The target is the cation:proton antiporter regulatory subunit of Staphylococcus delphini, possibly a single domain of it.

Target sequence: MRKQMLVDWIKVGQLSPLKDMNIEQAEHRVPNGVNIVGISRGSDIIPKPDSSERIHEGDILLVIGYNDAVSEFEAVCRPQG

Starting nanobody, numbered sequentially along the chain: QVQLQESGGGLVQAGGSLRLSCAASGRTDNLYVMGWFRQAPGKEREFVAAVTLQRGSAYYADSVKGRFTISRDNAKNTVFLQMNSLKPEDTAVYYCAGMVITLEGGEYNVYMYWGKGTQVTVSS

In silico complex, binder last:
């Protein structure tokens, strides 16, 4: 199984436990971690958000990590109301 | 260190279509995302669309969903914006953007690169 670094868009669902976490907390939510390298919010892209930036419902996170970690992170984000 | 070259802008009637292109050159090793922003006179620059170059995953602003399509070519350093069902409110300078992500000392750094822009004018 080949491990690759991936960058992908991941939407924060209404029921995601990531709501109101800061970037650092969210990045460590899954084993091996991911890095959040951007946030799309409204009409803006926020590149390299500060570690204290809080995640909002409806944010689209630009995430980099190994394929397994990114997939697990997506599952954490997915819950919708 | 990354140069972005747009083409394909112009004048088109409402309801028409236009296809923009953007080619990236230079140090593209860590270029992961390419996309488009636009700025109309007197307004702030706004996001339009972006695509991840490895997976081809696309994301769109609500105002253009269903009308615009972003894609990439086989070289993966060129992206296209197909703009259909154009409206006068789509009139703007369209800027290509590229996102370079590097790992330095265990920390990711994000660099944004911009093209010079191409004018799109949609007449009623």
């Amino acid at each position: 199984m080949r491990k690759q670094m991936l960058v992908d868009w991941i939407k924060v669902g209404q029921l995601s436990p990531l709501k109101d976490m800061n970037i650092e907390q969210a990045e460590h939510r899954v084993p091996n971690g991911v890095n959040i390298v951007g946030i799309s919010r409204g009409s803006d892209i926020i590149p390299k958000p500060d570690s204290s930036e809080r995640i909002h419902e409806g944010d689209i996170l630009l995430v980099i990590g190994y394929n397994d970690a990114v997939s697990e992170f997506e599952a954490v984000c997915r819950p919708q109301g | 260190q990354v140069q972005l070259q747009e083409s394909g802008g112009g004048l088109v009637q409402a309801g028409g279509s236009l296809r923009l292109s953007c080619a990236a050159s230079g140090r593209t090793d860590n270029l992961y995302v390419m996309g488009w922003f636009r700025q109309a006179p007197g307004k702030e620059r706004e996001f339009v669309a972006a695509v991840t170059l490895q997976r081809g995953s696309a994301y769109y602003a609500d105002s253009v969903k269903g009308r615009f399509t972003i894609s990439r070519d086989n070289a993966k350093n060129t992206v296209f914006l197909q703009m259909n069902s154009l409206k006068p409110e789509d009139t703007a300078v369209y800027y290509c953007a590229g996102m370079v992500i590097t790992l330095e000392g265990g920390e990711y750094n994000v660099y944004m690169y911009w093209g010079k822009g191409t004018q799109v004018t949609v007449s009623s």

All structures and binding effects described here are computed predictions, not measurements.

## Mutant 1: R55L+Y108F+N109Q

Under R55L+Y108F+N109Q, the interface is predicted to become stronger. In CDR2, L55 still lies against target D8 but gives up the arginine's salt bridge to it and its contact with target L6. In CDR3, F108 covers target M5, N35 and I64 as the tyrosine did, while Q109 only grazes target K48, to which N109 hydrogen-bonded. These contacts do not explain the gain, and no single substitution can be credited. This mutant becomes the working design.

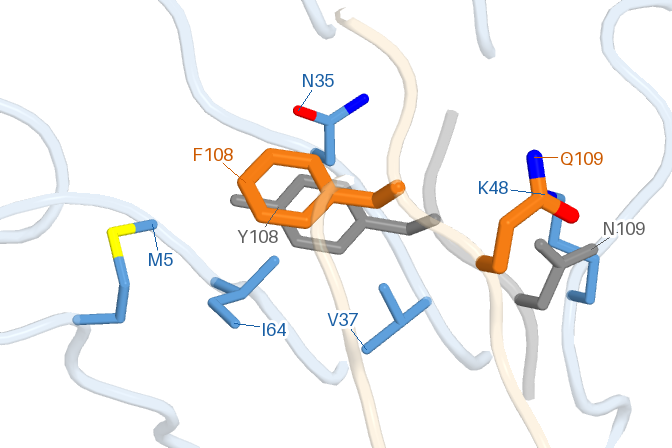
Y108F and N109Q near target M5, N35, V37, K48 and I64, with old side chains gray, new ones orange and target residues blue. The close-ups each come from a single predicted structure, whose polar contacts are dashed; the text follows the consensus of the predictions, so the two can differ.

## Mutant 2: Y32I+V110E

The Y32I+V110E variant is expected to lose much of its affinity, and no reliable complex emerges. In the working design, Y32 of CDR1 rests on target M5, V7 and I64, and V110 of CDR3 on target V37 and K48. Isoleucine may not reach its patch, or glutamate may be poorly hydrated beside V37 despite the nearby lysine. Neither is kept.

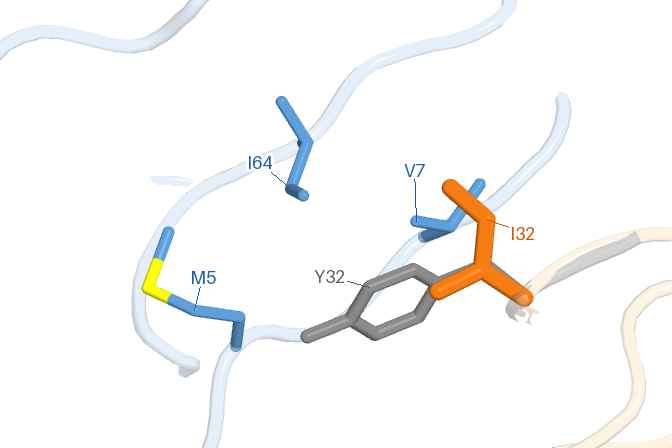
Y32I laid onto the earlier pose, with target M5, V7 and I64.

## Mutant 3: A58W+I101W

The modelled interface after A58W+I101W is plausibly far less stable. CDR2 position 58 only brushes target W9 with either side chain. In CDR3, W101 trades the isoleucine's contacts with target V37 and I64 for target M5. Binder Y32 also leaves target I64, V33 leaves target L62, and S57 loses its backbone hydrogen bond to target W9. The bulk at 101 may push the surfaces apart, though W58 could contribute. Both are dropped.

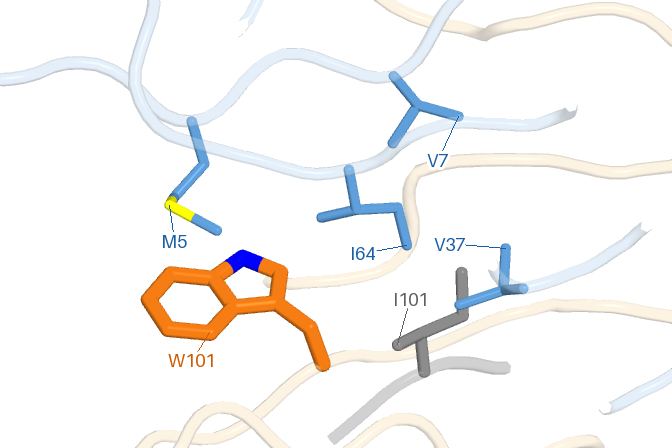
I101W with target M5, V7, V37 and I64.

## Mutant 4: T52I

In this model, T52I appears to leave the binder much worse at binding the target. T52 in CDR2 sits against target V7 and W9, whereas the isoleucine version finds no dependable pose. The site looks hydrophobic but may have no room for a longer branched side chain. T52 stays.

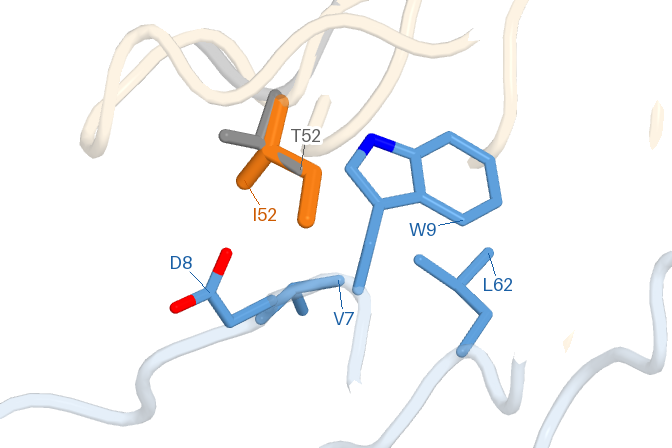
T52I laid onto the earlier pose, with target V7, D8, W9 and L62.

## Mutant 5: A50D

With A50D, predicted affinity falls far below that of the working design. A50 in CDR2 lies against target W9, and with aspartate the complex cannot be placed with confidence. Burying a carboxylate against an indole ring probably costs hydration with little in return. Alanine is retained.

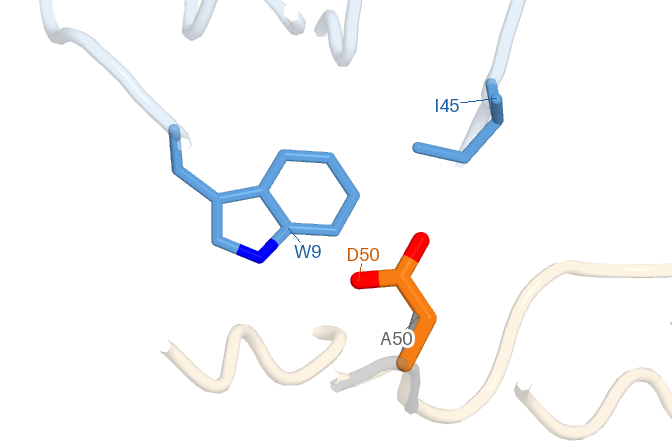
A50D laid onto the earlier pose, with target W9 and I45.

## Mutant 6: M99W

Under M99W, the computed interface becomes weaker. M99 in CDR3 contacts target L62, while the tryptophan meets target I45 instead. Both partners are hydrophobic, so the loss may reflect shape, with flexible methionine fitting where a rigid ring cannot. M99 stays.

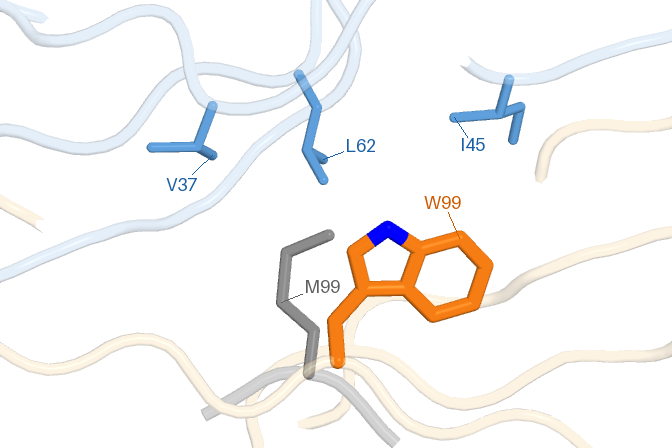
M99W with target V37, I45 and L62.

## Mutant 7: L55T+F108W

The L55T+F108W variant is predicted to lose affinity. L55 leans on target D8, but the shorter T55 only skims target L6, V7 and D8. W108 keeps target M5, N35 and I64 and adds a hydrogen bond to N35. Binder I101 also gains target V7, and framework F47 forms a backbone hydrogen bond with target S43. Lost packing at 55 or crowding at 108 may outweigh these additions. The pair is discarded.

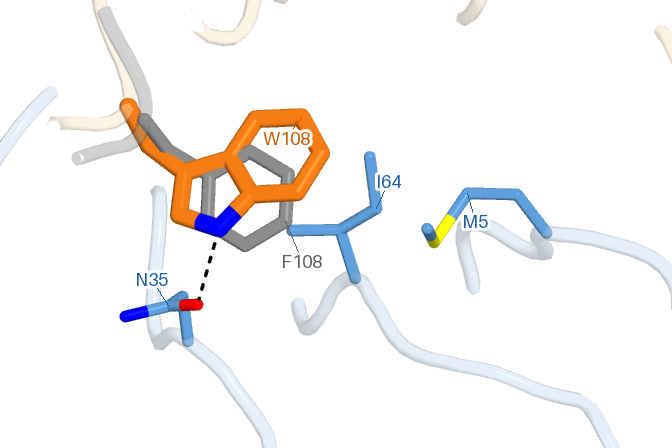
F108W with target M5, N35 and I64.

## Mutant 8: Y59V

The predicted interface after Y59V is plausibly more stable. Y59 in CDR2 covers target W9, S40 and I60 and hydrogen-bonds to S40. Valine keeps only the hydrophobic partners, W9 and I60. Meanwhile binder Q54 gains a hydrogen bond to the backbone of target V7, and Y32 leaves target I64. A smaller side chain may let CDR2 settle better against the target strand. V59 enters the working design.

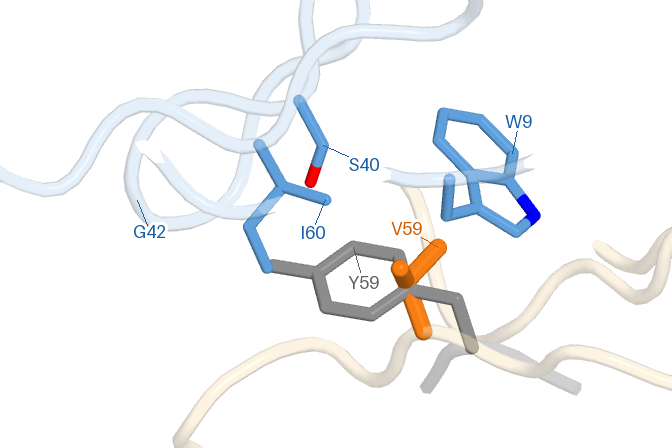
Y59V with target W9, S40, G42 and I60.

## Mutant 9: A58Q

In this model, A58Q appears to leave the binder no better or worse. Like alanine, glutamine hardly reaches target W9, which suggests that this side chain points away from the interface. The backbone hydrogen bond between binder F47 and target S43 appears without evident benefit. A58 stays.

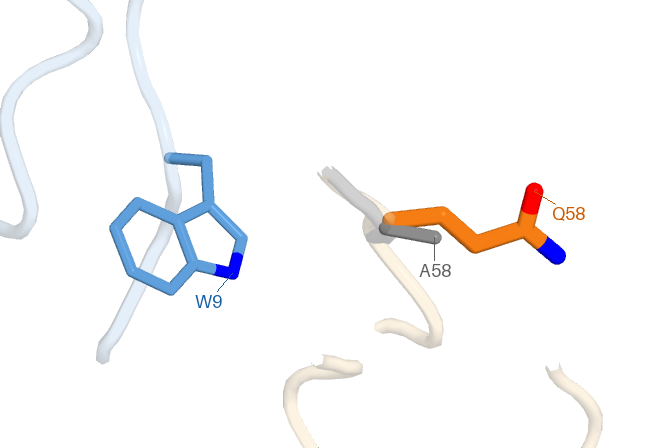
A58Q with target W9.

## Mutant 10: I101L

With I101L, predicted affinity stays level with the working design. Leucine keeps the isoleucine's contacts with target V7 and I64 and adds target V37, while binder Q54 loses its bond to the backbone of target V7. This hydrophobic patch seems to accept either medium-sized aliphatic side chain. I101 is retained.

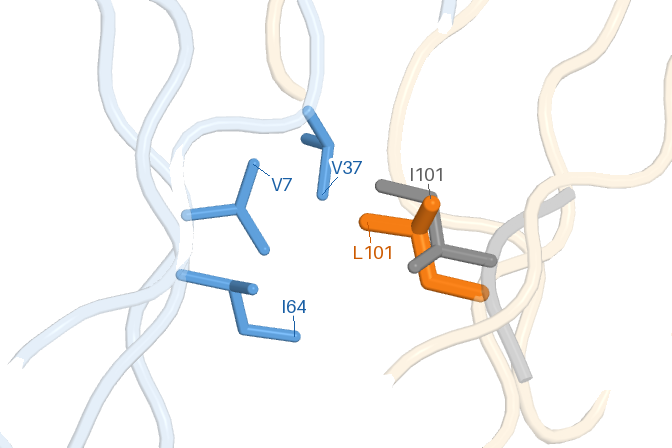
I101L with target V7, V37 and I64.

## Mutant 11: Q54N+Q109D

Under Q54N+Q109D, the interface is expected to become weaker. Q54 in CDR2 hydrogen-bonds to the backbone of target M5 and V7 and rests on target L6. Asparagine, a methylene shorter, scarcely reaches them. D109 forms a salt bridge with target K48 where Q109 had no steady contact, and binder M112 gains target P47. The lost backbone bonds may matter more than a probably exposed ion pair, though the substitutions are not separated. Neither is kept.

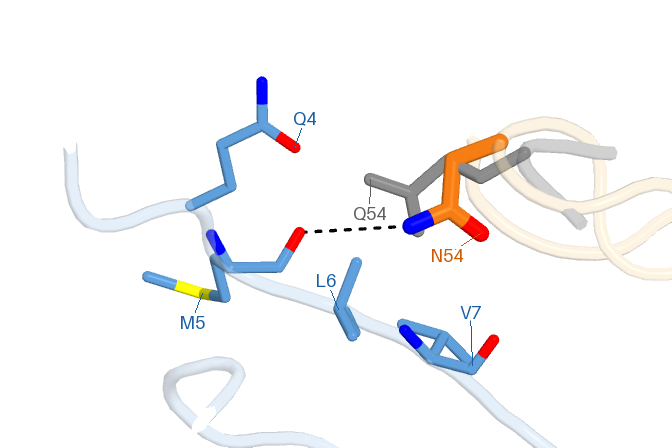
Q54N with target Q4, M5, L6 and V7.

## Mutant 12: V33Y

The V33Y variant is predicted to suffer a large loss of affinity. V33 in CDR1 sits against target L62, and tyrosine yields no credible bound pose. The ring is probably too large for the space between the two proteins. V33 stays.

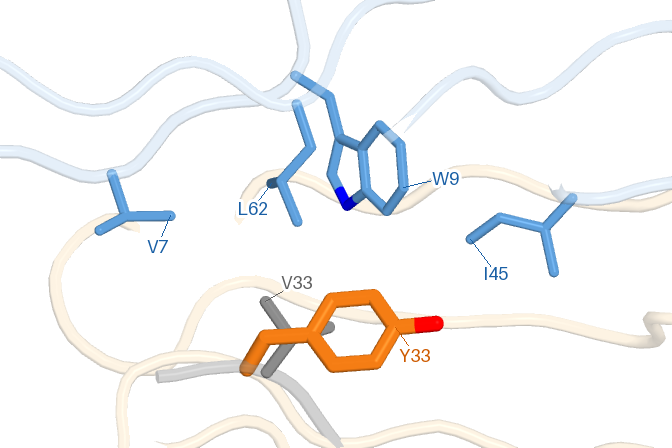
V33Y with target V7, W9, I45 and L62.

## Mutant 13: T52A+F108Y

The computed interface after T52A+F108Y is plausibly more stable. A52 only lightly touches target V7 and W9, on which the threonine rested. The restored Y108 keeps target N35 and I64 but leaves target M5. Binder S57 now lies against target W9 and bonds to its backbone through the serine hydroxyl instead of its own backbone. The tyrosine hydroxyl may suit the polar surroundings of N35, but this mutant alone cannot assign the gain. Both substitutions join the working design.

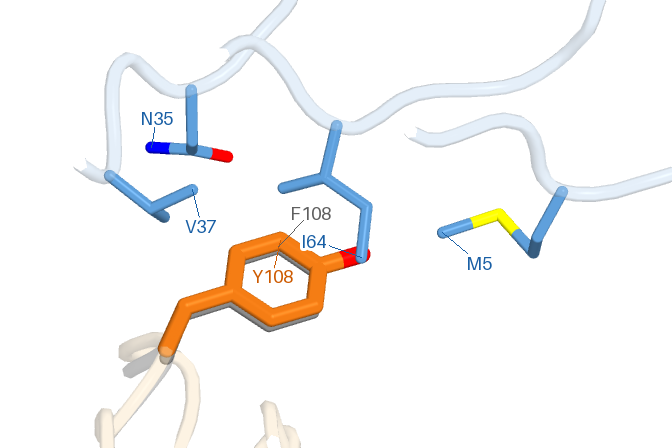
F108Y with target M5, N35, V37 and I64.

## Mutant 14: A52T

In this model, A52T appears to leave binding about the same. Threonine rests on target V7, D8 and W9, which alanine only skims, and the backbone bond between binder F47 and target S43 returns. Binder S57 loses its contacts with target W9, and V59 leaves target S40. Since undoing T52A costs nothing evident, the previous gain probably comes mainly from Y108. A52 stays.

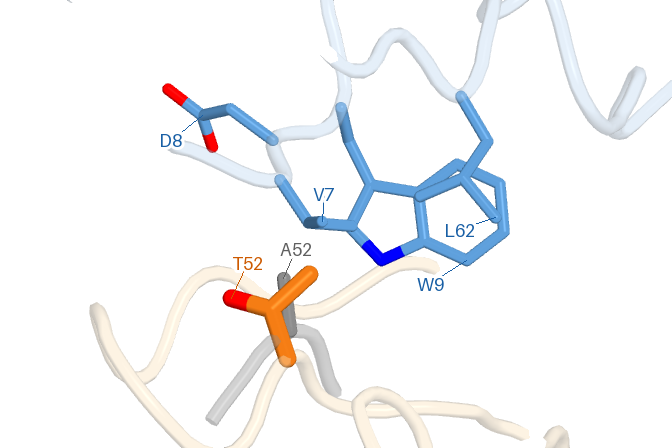
A52T with target V7, D8, W9 and L62.

## Mutant 15: V59H

With V59H, the predicted affinity of the working design is retained. Histidine covers target W9, S40 and I60, as valine does in this background, and adds a hydrogen bond to S40. Binder S57 loses its hold on target W9, and framework A61 leaves target S43. The gains and losses may cancel. V59 is kept.

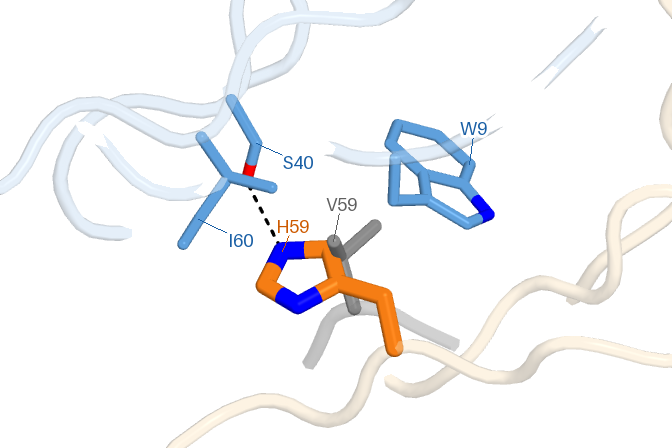
V59H with target W9, S40 and I60.

## Mutant 16: V59Y

Under V59Y, the modelled interface becomes far weaker. Tyrosine keeps target W9, S40 and I60 and hydrogen-bonds to S40, just as histidine does. Binder Y32 gains target I64 and V33 gains target W9, but S57 loses W9 and framework F37 loses target I45. The direct contacts do not explain the drop. The larger ring may shift the binder's seating, which would agree with mutant 8. V59 stays.

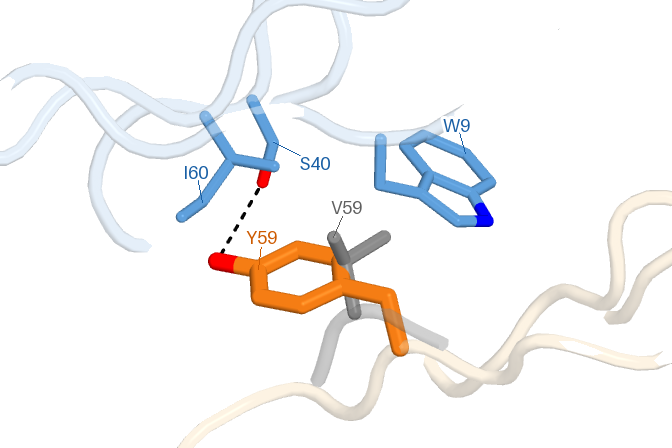
V59Y with target W9, S40 and I60.

## Mutant 17: A58Q+V59H

The A58Q+V59H variant is expected to keep the affinity of the working design. Q58 remains marginal to target W9, and H59 again adds a hydrogen bond to target S40. Binder S57 loses target W9 and A61 loses target S43, while F47 bonds to the S43 backbone. Each substitution is neutral alone, and together they offer nothing more. Neither is adopted.

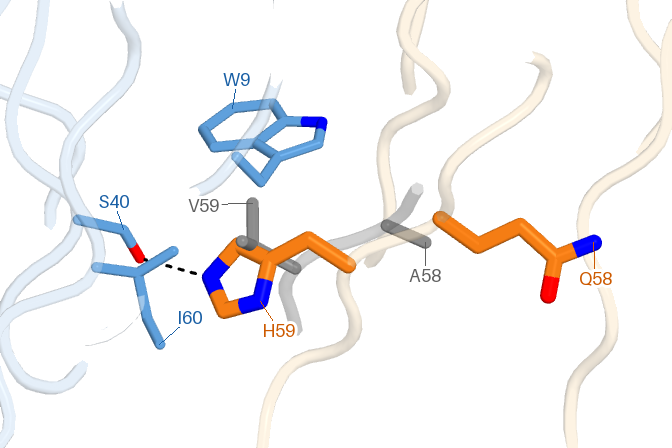
V59H and A58Q with target W9, S40 and I60.

## Mutant 18: A50D+S57D+Y108I

The predicted interface after A50D+S57D+Y108I is plausibly far less stable, with no trustworthy pose. A50D is similarly damaging alone in mutant 5, so it may suffice here. S57D replaces a hydroxyl bonded to target D8 and the W9 backbone with a charge that could repel D8. Y108I removes the ring lying on target N35 and I64. Their individual costs are unknown, and none of the three is kept.

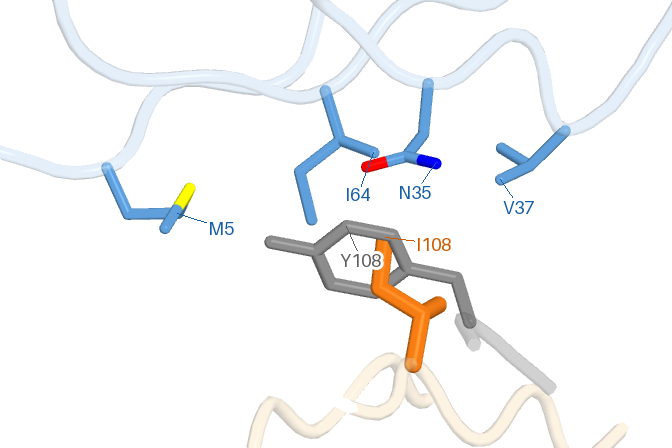
Y108I with target M5, N35, V37 and I64.

## The resulting design

The best design overall is mutant 13, which differs from the start by T52A+R55L+Y59V+N109Q. It is predicted to bind far better than the starting nanobody, with a confidently modelled interface.

Final sequence: QVQLQESGGGLVQAGGSLRLSCAASGRTDNLYVMGWFRQAPGKEREFVAAVALQLGSAVYADSVKGRFTISRDNAKNTVFLQMNSLKPEDTAVYYCAGMVITLEGGEYQVYMYWGKGTQVTVSS

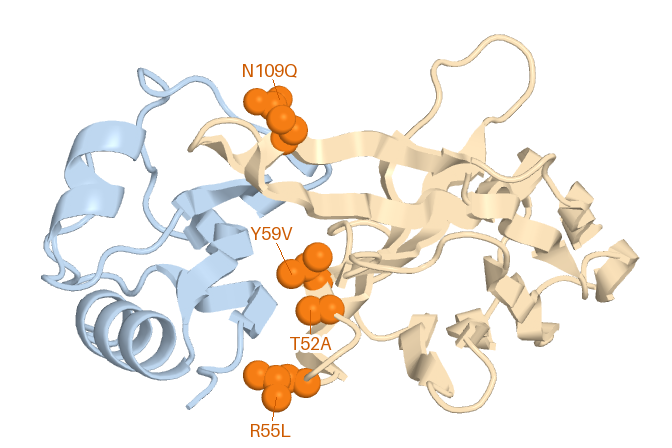
The final complex, with the target pale blue, the binder pale orange and side chains that differ from the start as orange spheres.

## What this target wants

The predictions favor a close fit to the target's strands, with CDR2 running along target M5 to W9. Binder Q54 has the length to reach the target backbone, and S57 bonds to target D8 and W9. Position 55 does well with leucine, without a salt bridge. Around target W9, compact side chains are favored: alanine at 50, alanine or threonine at 52, and valine or histidine at 59. Position 58 accepts alanine or glutamine.

On the hydrophobic face formed by target V7, V37, L62 and I64, the predictions favor binder Y32, V33, M99, isoleucine or leucine at 101, and V110. Tyrosine appears the best choice tried at 108, and framework F37 and F47 cover target I45. Support for positions 32, 54, 55, 57 and 110 comes only from contacts and combined substitutions.

The predictions argue against bulky rings at 33, 99 and probably 101, isoleucine at 52, tyrosine at 59 and aspartate at 50. Added polar bonds to target S40, N35 or K48 come with no predicted gain in these mutants, so fit appears to matter more than extra hydrogen bonds or salt bridges.